Side-chain changes in a nanobody designed against an MmcQ/YjbR family protein

This site on an MmcQ/YjbR family DNA-binding protein from a Clostridiales bacterium poses a mixed chemical problem. Loops bearing prolines and aromatic rings lie beside strands bearing charged and polar side chains, so a binder must cover nonpolar surface while accommodating the groups around it. All structures and effects on binding described here are computed rather than measured.

Target sequence: MNPQEILDYCLTKPGAYLECPFGPEPICARVEGRIFAQVYPSRGWVTLKCEPVQGIIWREQYPQAVRHGYHCPLVQQPYNNTIHLDGMVENGLLLEMIRHSYNRALASLNRTARARVEKGDTAE

Starting nanobody: QVQLQESGGGLVQPGGSLRLSCAASGSVASIFATGWYRQPPGKQREWVATIFSDGETRYADSVKGRFAISRDNAKNTVYLQMNDLKPEDTAVYYCNAKDNDGDSWGQGTQVTVSS

Structure prediction before any mutation:
């Protein structure tokens, strides 16, 4: 998948929107203020959240393509990977990684915010 | 949770300098980016500068070469040195910290550049 295809998939997630908080890149996908993807189109990278054990498994399976999160502080490294979009991580798995990251962002929301996203409710 | 306290704003003449400070407390080890945003009168808030946890810095084009962002880890404080200030730099300046849970904002400090 290329960076635009990743952004398009991120936008299919309920409540997802894009923002560029640091200039032209990364392009960040957010849900209720939580960042769940950071896409670097010029570099062909995407940073995604992960459960720590699953994150280790993916880095071990793809040691060249899946690395510790770019700009990630040490205490947050277990929870973030940067995936290089070099074709080694096949598309089906990459979509799974994006879904995984999105679901972790949802889990960090309070009950009301999460319910709003999951039901697709719009504020009045 | 991260709390931010800004200081250092004020009134300055064009060509002058100010140094803004942003002191962070709470879960500061989890912060991956700290930076400054500004809201000019009657305009939307805009990004100014960022320092990442690994020390890399980035600047908006409008402030490159005039502003410098830095960090003192012992004090958990991020600084914005603003030089060669212009009337268009007049704004409320907000400190922002980003972690896995989202954004934390300071209360803002007014910078006014007036001849």
């Amino acid at each position: 998948m290329n960076p635009q295809e990743i952004l398009d998939y991120c936008l299919t997630k309920p409540g997802a929107y894009l923002e560029c908080p640091f200039g032209p890149e990364p392009i960040c996908a957010r849900v209720e203020g939580r960042i769940f993807a950071q896409v670097y189109p010029s570099r062909g990278w995407v940073t995604l959240k992960c459960e720590p054990v699953q994150g280790i498994i993916w880095r071990e399976q793809y040691p060249q393509a899946v690395r510790h999160g770019y700009h990630c502080p040490l205490v947050q490294q277990p929870y973030n990977n940067t995936i290089h979009l070099d074709g080694m991580v096949e598309n089906g798995l990459l979509l799974e990684m994006i879904r995984h990251s999105y679901n972790r962002a949802l889990a960090s929301l309070n009950r009301t915010a999460r319910a709003r996203v999951e039901k697709g409710d719009t504020a009045e | 949770q991260v709390q931010l306290q800004e200081s250092g704003g004020g009134l300055v003449q064009p060509g002058g300098s100010l140094r803004l400070s942003c002191a962070a407390s709470g879960s500061v080890a989890s912060i991956f980016a700290t930076g400054w945003y500004r809201q000019p009168p009657g305009k939307q808030r805009e990004w100014v500068a960022t320092i990442f946890s690994d020390g890399e810095t980035r600047y908006a084009d409008s402030v490159k070469g005039r502003f410098a962002i830095s960090r003192d880890n012992a004090k958990n404080t991020v600084y914005l040195q603003m030089n060669d200030l212009k009337p268009e730099d007049t704004a409320v300046y907000y400190c922002n910290a980003k972690d896995n849970d989202g954004d934390s904002w300071g209360q803002g400090t007014q910078v006014t550049v007036s001849s």

Numbering is sequential along each chain and follows no antibody scheme. Target residues are identified as such, and all others belong to the nanobody. Each variant is made from, and compared with, the best design so far, called the reference.

A29I, in the first binding loop (CDR1), is predicted to destabilize the complex. Alanine and isoleucine both rest against target V75, but neighbouring S30 loses its contact with target Q76. The larger, branched side chain gains no new partner and may displace the loop.

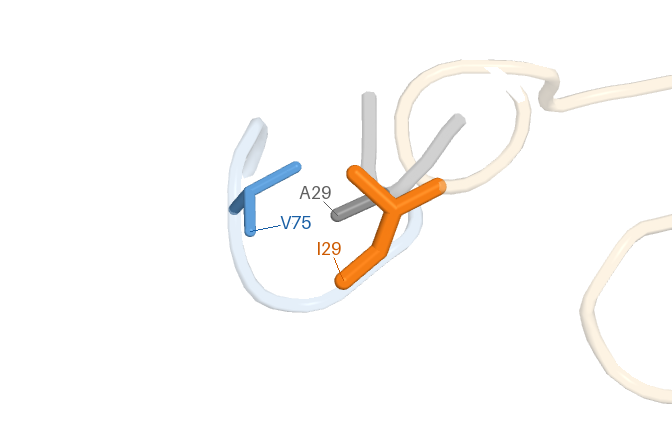
A29I beside target V75, with the old side chain in gray, the new one in orange and the target in blue. In every panel, a dashed line is a polar contact in that particular model; some don't hold up in repeat predictions, and the text doesn't count them.

The A29L/F32L variant is predicted to bind much more weakly. In the reference, these CDR1 residues cover nonpolar surface, A29 at target V75 and F32 at target F22 and P73. The variant cannot be placed reliably on the target, so its contacts are unknown and neither leucine can be singled out.

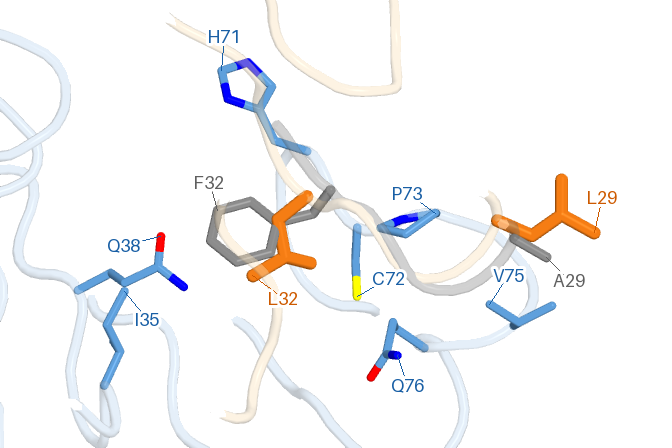
F32L and A29L with target I35, Q38, H71, C72, P73, V75 and Q76.

A large destabilization is predicted for A33P/S53D/E56G/D101K, which alters all three CDRs. Beforehand, A33 touches target F22, S53 and E56 hydrogen-bond to the target's H71 backbone and Y70 respectively, and the D101 backbone bonds to target R34. No dependable binding geometry emerges afterwards. Proline's backbone restriction, the missing glutamate side chain and the altered charges could each contribute.

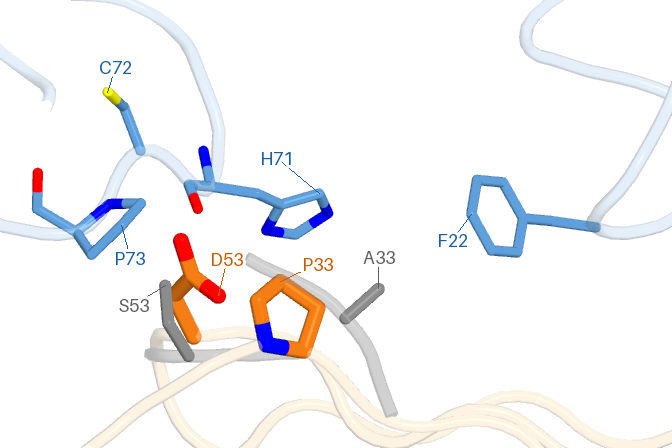
S53D and A33P near target F22, H71, C72 and P73, with the variant laid onto the reference pose.

F52R, in CDR2, is predicted to weaken binding greatly. The phenylalanine lies against the rings of target F22 and H71, whereas the arginine variant has no well-defined placement. A flexible, charged side chain is probably a poor substitute for a flat nonpolar face here.

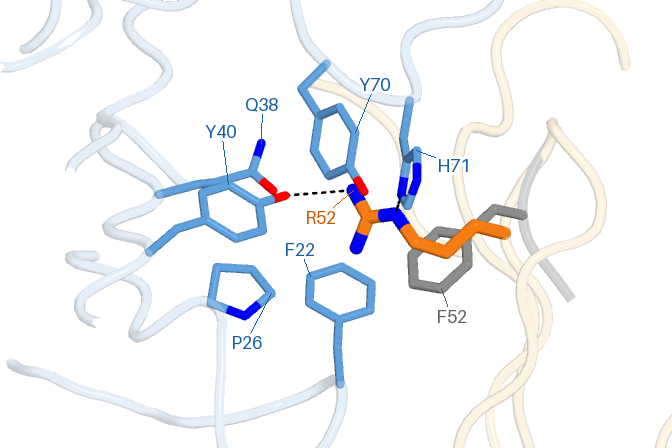
F52R with target F22, P26, Q38, Y40, Y70 and H71.

S30E/F52L is predicted to destabilize the complex strongly. It puts a charge where S30 meets target Q76 and removes the ring that meets target F22 and H71, and the resulting pose is uncertain. Hydrophobicity alone may be insufficient at position 52, although the glutamate could also be responsible.

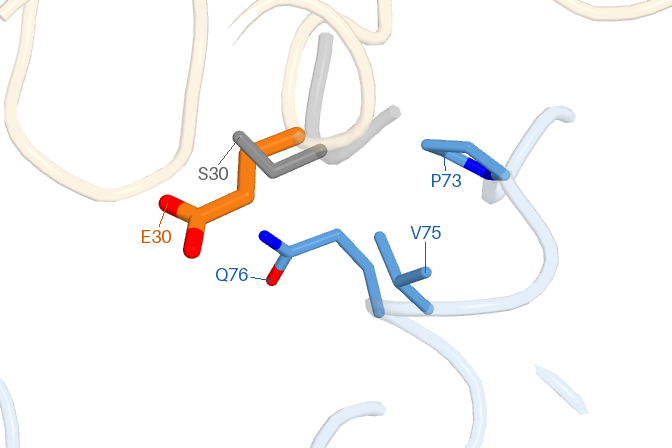
S30E beside target P73, V75 and Q76.

With F52S, predicted binding is far weaker. Serine is too small to reproduce the packing against target F22 and H71, and the variant finds no reliable position. Arginine, leucine and serine all lack an aromatic ring, and the two single changes especially suggest that this pocket favors phenylalanine's size and nonpolar face. The starting design remains the reference.

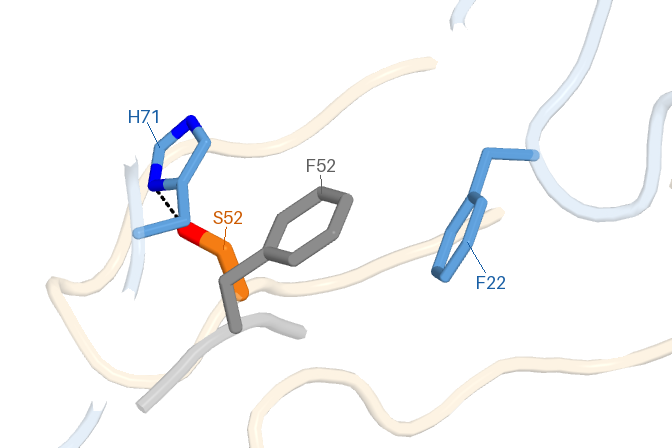
F52S beside target F22 and H71.

T50S, in CDR2, is predicted to stabilize the complex. Serine keeps the hydroxyl, drops a methyl group and still touches target F22, while D101 in CDR3 gains packing against target R34. A small adjustment in fit is possible, but the local contacts do not explain the gain. This variant becomes the reference.

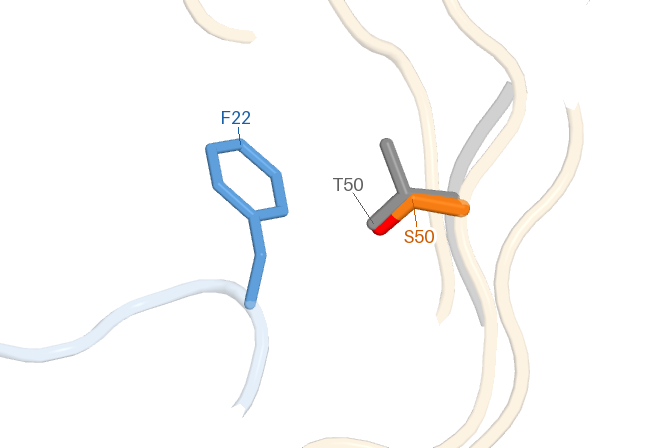
T50S beside target F22.

The S50T/R58N/K98T/N100F variant is predicted to bind more tightly. Position 50 returns to threonine, still against target F22. In CDR2, R58 bonds to the backbone of target E25 but lies near the positive target R43; neutral N58 bonds to the backbone of target F22 instead. In CDR3, K98T removes another positive charge, near target R30, and keeps contact with target F22 while losing target P21.

At position 100, phenylalanine gives up asparagine's hydrogen bonds to target Q76 and N80 and lies against target C72, Q76 and N80, retaining a backbone bond to target K49. F32 also gains contacts with target Q38 and H71. Less repulsion and more buried surface are plausible causes, though no change is isolated. All four are carried forward.

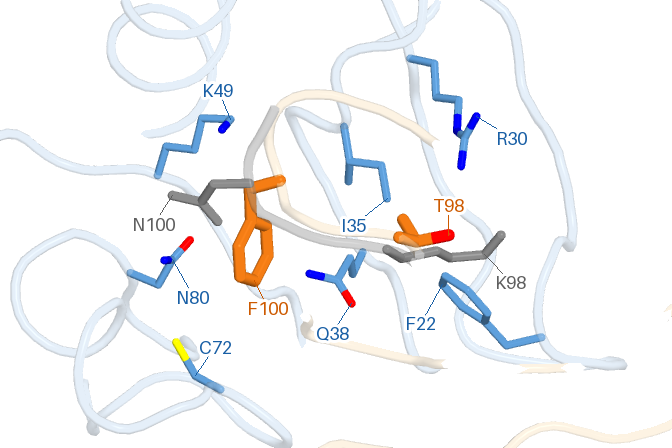
N100F and K98T with target F22, R30, I35, Q38, K49, C72 and N80.

F32Q leaves predicted binding about the same. Glutamine preserves the contacts with target F22 and H71 and replaces packing against target Q38 with a hydrogen bond, while framework W47 reaches target P24. Position 32 apparently does not require a ring. The reference is kept.

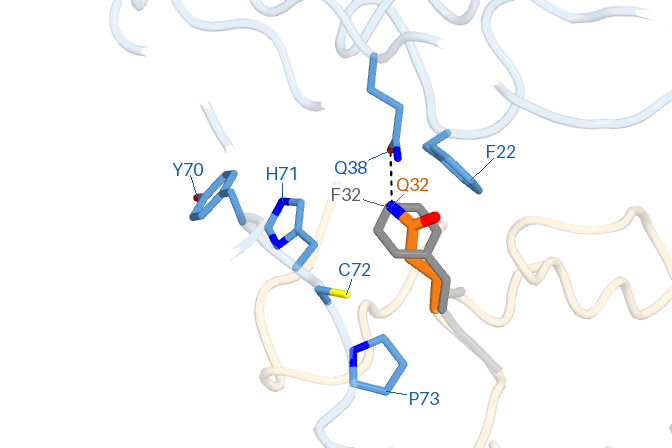
F32Q with target F22, Q38, Y70, H71, C72 and P73.

D54N/E56V/N58G/D103N is predicted to destabilize the complex severely. In the reference, D54, E56 and N58 hydrogen-bond to the target's H71, Y70 and F22 backbone respectively, and D103 forms a salt bridge with target R30. The variant's placement is too uncertain to assign contacts. Removing three acidic groups at once may spoil the match to the target's basic residues.

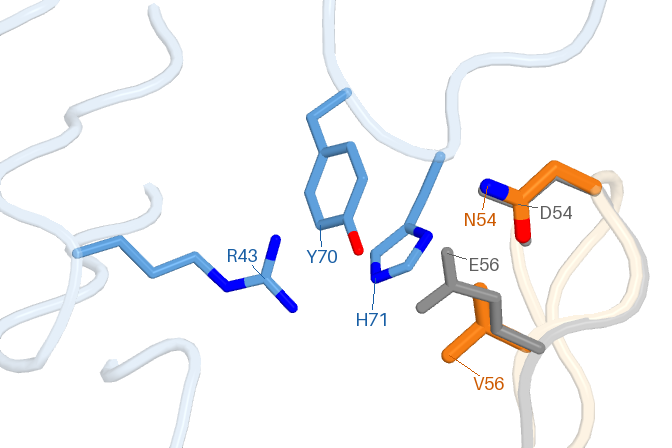
D54N and E56V near target R43, Y70 and H71, with the variant laid onto the reference pose.

S30T has no appreciable effect on the predicted stability of the complex. Serine's hydrogen bond to target Q76 gives way to threonine packing against the same residue, apparently an even exchange. The change is not retained.

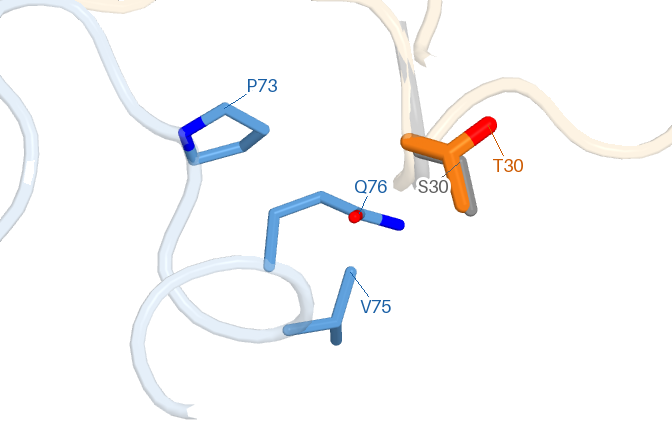
S30T beside target P73, V75 and Q76.

The F32L variant is predicted to bind about as tightly as the reference, which stays in place. Leucine touches target F22 and H71 but not target Q38. W47 gains target P24, and F100 gains target I35 while losing its backbone bond to target K49. This tolerance casts suspicion on A29L in the earlier pair, although the surrounding sequence now differs.

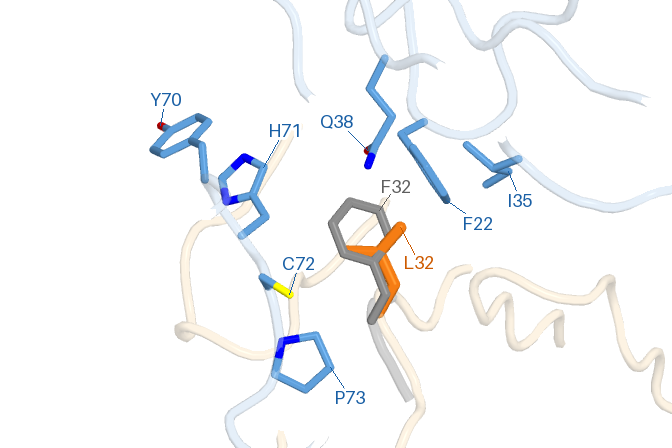
F32L with target F22, I35, Q38, Y70, H71, C72 and P73.

For F32L/T98N, predicted binding is essentially unchanged. Leucine again covers target F22 and H71, and asparagine meets target F22 as threonine does. F100 adds contact with target P73 and loses its bond to target K49. Position 98 seems to accept either small neutral residue, and neither change is adopted.

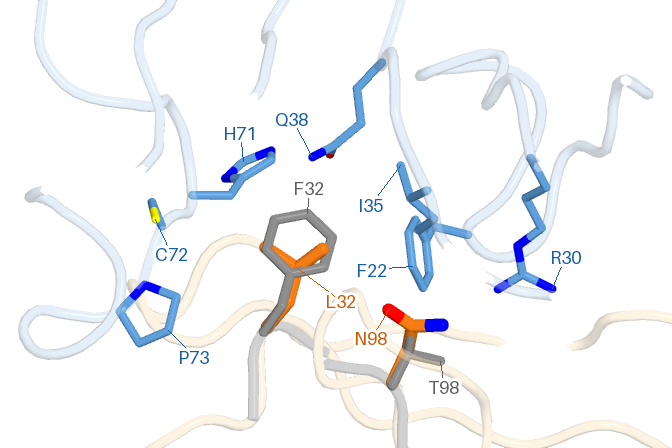
F32L and T98N with target F22, R30, I35, Q38, H71, C72 and P73.

T50W/E56Q is predicted to bind far more weakly. Tryptophan still touches target F22 and adds a bond to the backbone of target P21, glutamine retains the contacts with target Y70 and H71, and W47 gains target P24. These contacts do not account for the loss. Crowding at position 50 or the missing charge at position 56 might.

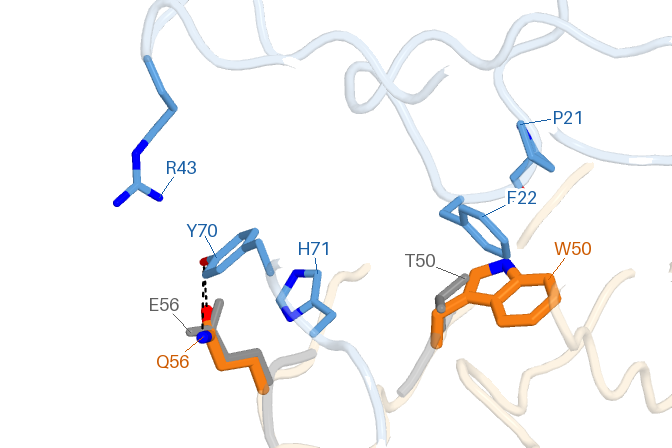
E56Q and T50W with target P21, F22, R43, Y70 and H71.

S53Y/E56N/D101L/D103S gives a much less stable predicted complex. Tyrosine lies against target C72 and P73 but lacks serine's bond to the backbone of target H71. N56 and L101 keep their predecessors' contacts, while S103 reduces the salt bridge with target R30 to a hydrogen bond. A29 leaves target V75, and W47 gains target P24. The loss of three negative charges may matter, as may the bulk at position 53.

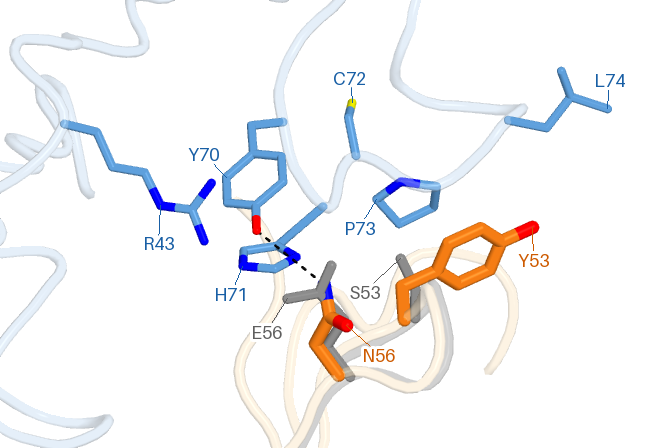
S53Y and E56N with target R43, Y70, H71, C72, P73 and L74.

F32I/A33G is predicted to stabilize the complex. Isoleucine keeps contact with target F22 but gives up target Q38 and H71, and glycine only grazes target F22. Elsewhere, W47 reaches target P24, F52 reaches target P26, and T50 replaces N58 in bonding to the backbone of target F22. F100 loses its bond to target K49. Smaller CDR1 side chains may let the target's proline-rich loop settle against CDR2 and the framework. Both changes enter the reference, with their separate contributions unresolved.

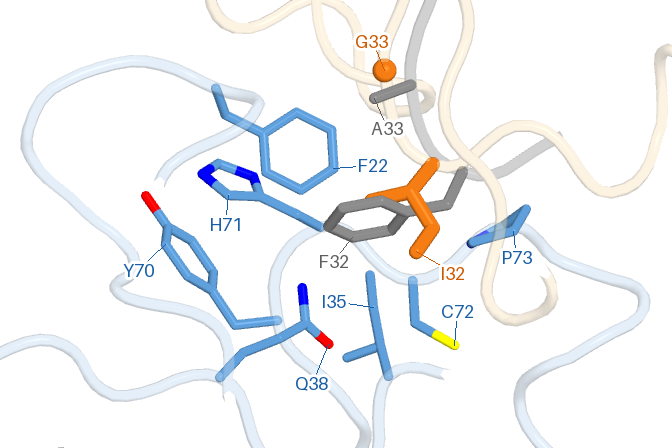
F32I and A33G with target F22, I35, Q38, Y70, H71, C72 and P73.

With S30T/D54P, the complex is predicted to be about equally stable. Either residue at position 30 only brushes target P73, V75 and Q76. Proline stays against target H71, but positions 53 and 54 both lose their hydrogen bonds to it. E56 may compensate by gaining a bond to target H71 and a salt bridge with target R43. The reference is unchanged.

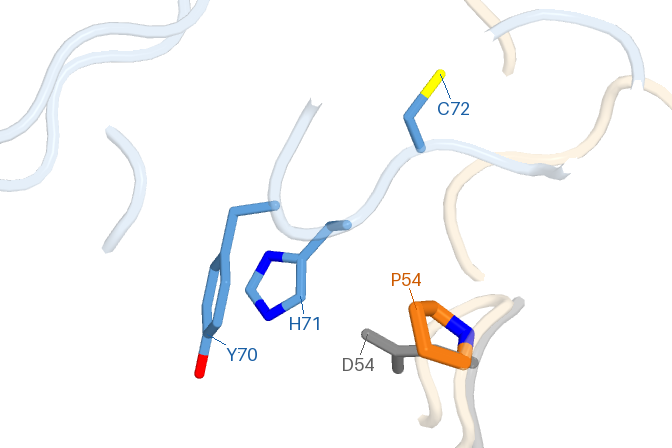
D54P beside target Y70, H71 and C72.

Much weaker binding is predicted for T50V/F52N/S53R/E56R. Valine loses the hydrogen bond to the backbone of target F22; N52 makes one, but no longer covers target P26 and H71. R53 keeps target P73 without the bond to target H71, and R56 has no persistent partner. A29, Y37 and W47 also lose contacts, and gains at N58, F100 and D101 evidently do not compensate. Losing the F52 ring and adding positive charge are plausible causes that cannot be separated here.

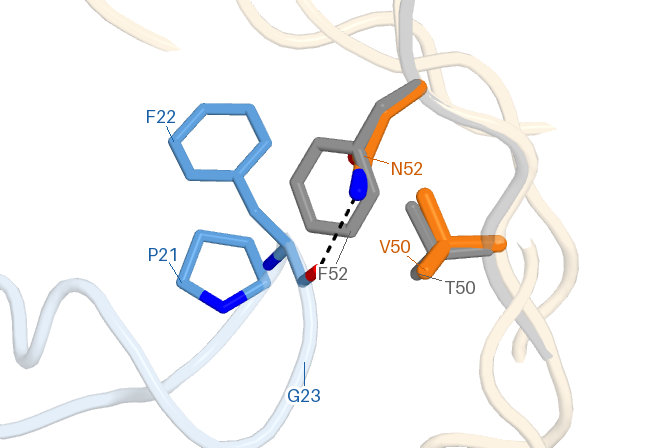
T50V and F52N near target P21, F22 and G23, with the old binder laid onto the new pose.

The best design overall carries F32I/A33G/R58N/K98T/N100F. It is predicted to bind much more tightly than the starting nanobody, and its interface is modelled with confidence.

Final nanobody: QVQLQESGGGLVQPGGSLRLSCAASGSVASIIGTGWYRQPPGKQREWVATIFSDGETNYADSVKGRFAISRDNAKNTVYLQMNDLKPEDTAVYYCNATDFDGDSWGQGTQVTVSS

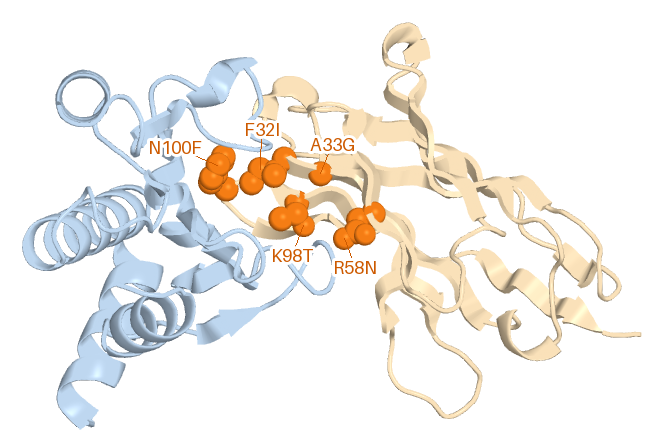
The final complex, with the target in pale blue, the nanobody in pale orange and side chains that differ from the start as orange spheres.

The predictions favor a binder that surrounds target F22, here with I32, W47, T50, F52 and T98, while framework Y37 bonds to the backbone of target P21. The clearest preference is for phenylalanine at position 52. Position 32 is permissive, with isoleucine beside G33 faring best, and position 50 suits a small hydroxyl-bearing side chain. Neutral residues at positions 58 and 98 and phenylalanine at position 100 are favored as a group.

Around this core, the favored design uses S53, D54 and E56 to hydrogen-bond to target Y70 and H71, although the bonds from the first two appear replaceable. D101 and D103 pair with target R34 and R30. The predictions argue against replacing F52 or enlarging A29 and, on the less direct evidence of combined changes, against bulky residues at positions 50 and 53, positive charges near the target's arginines, and removing several acidic side chains together.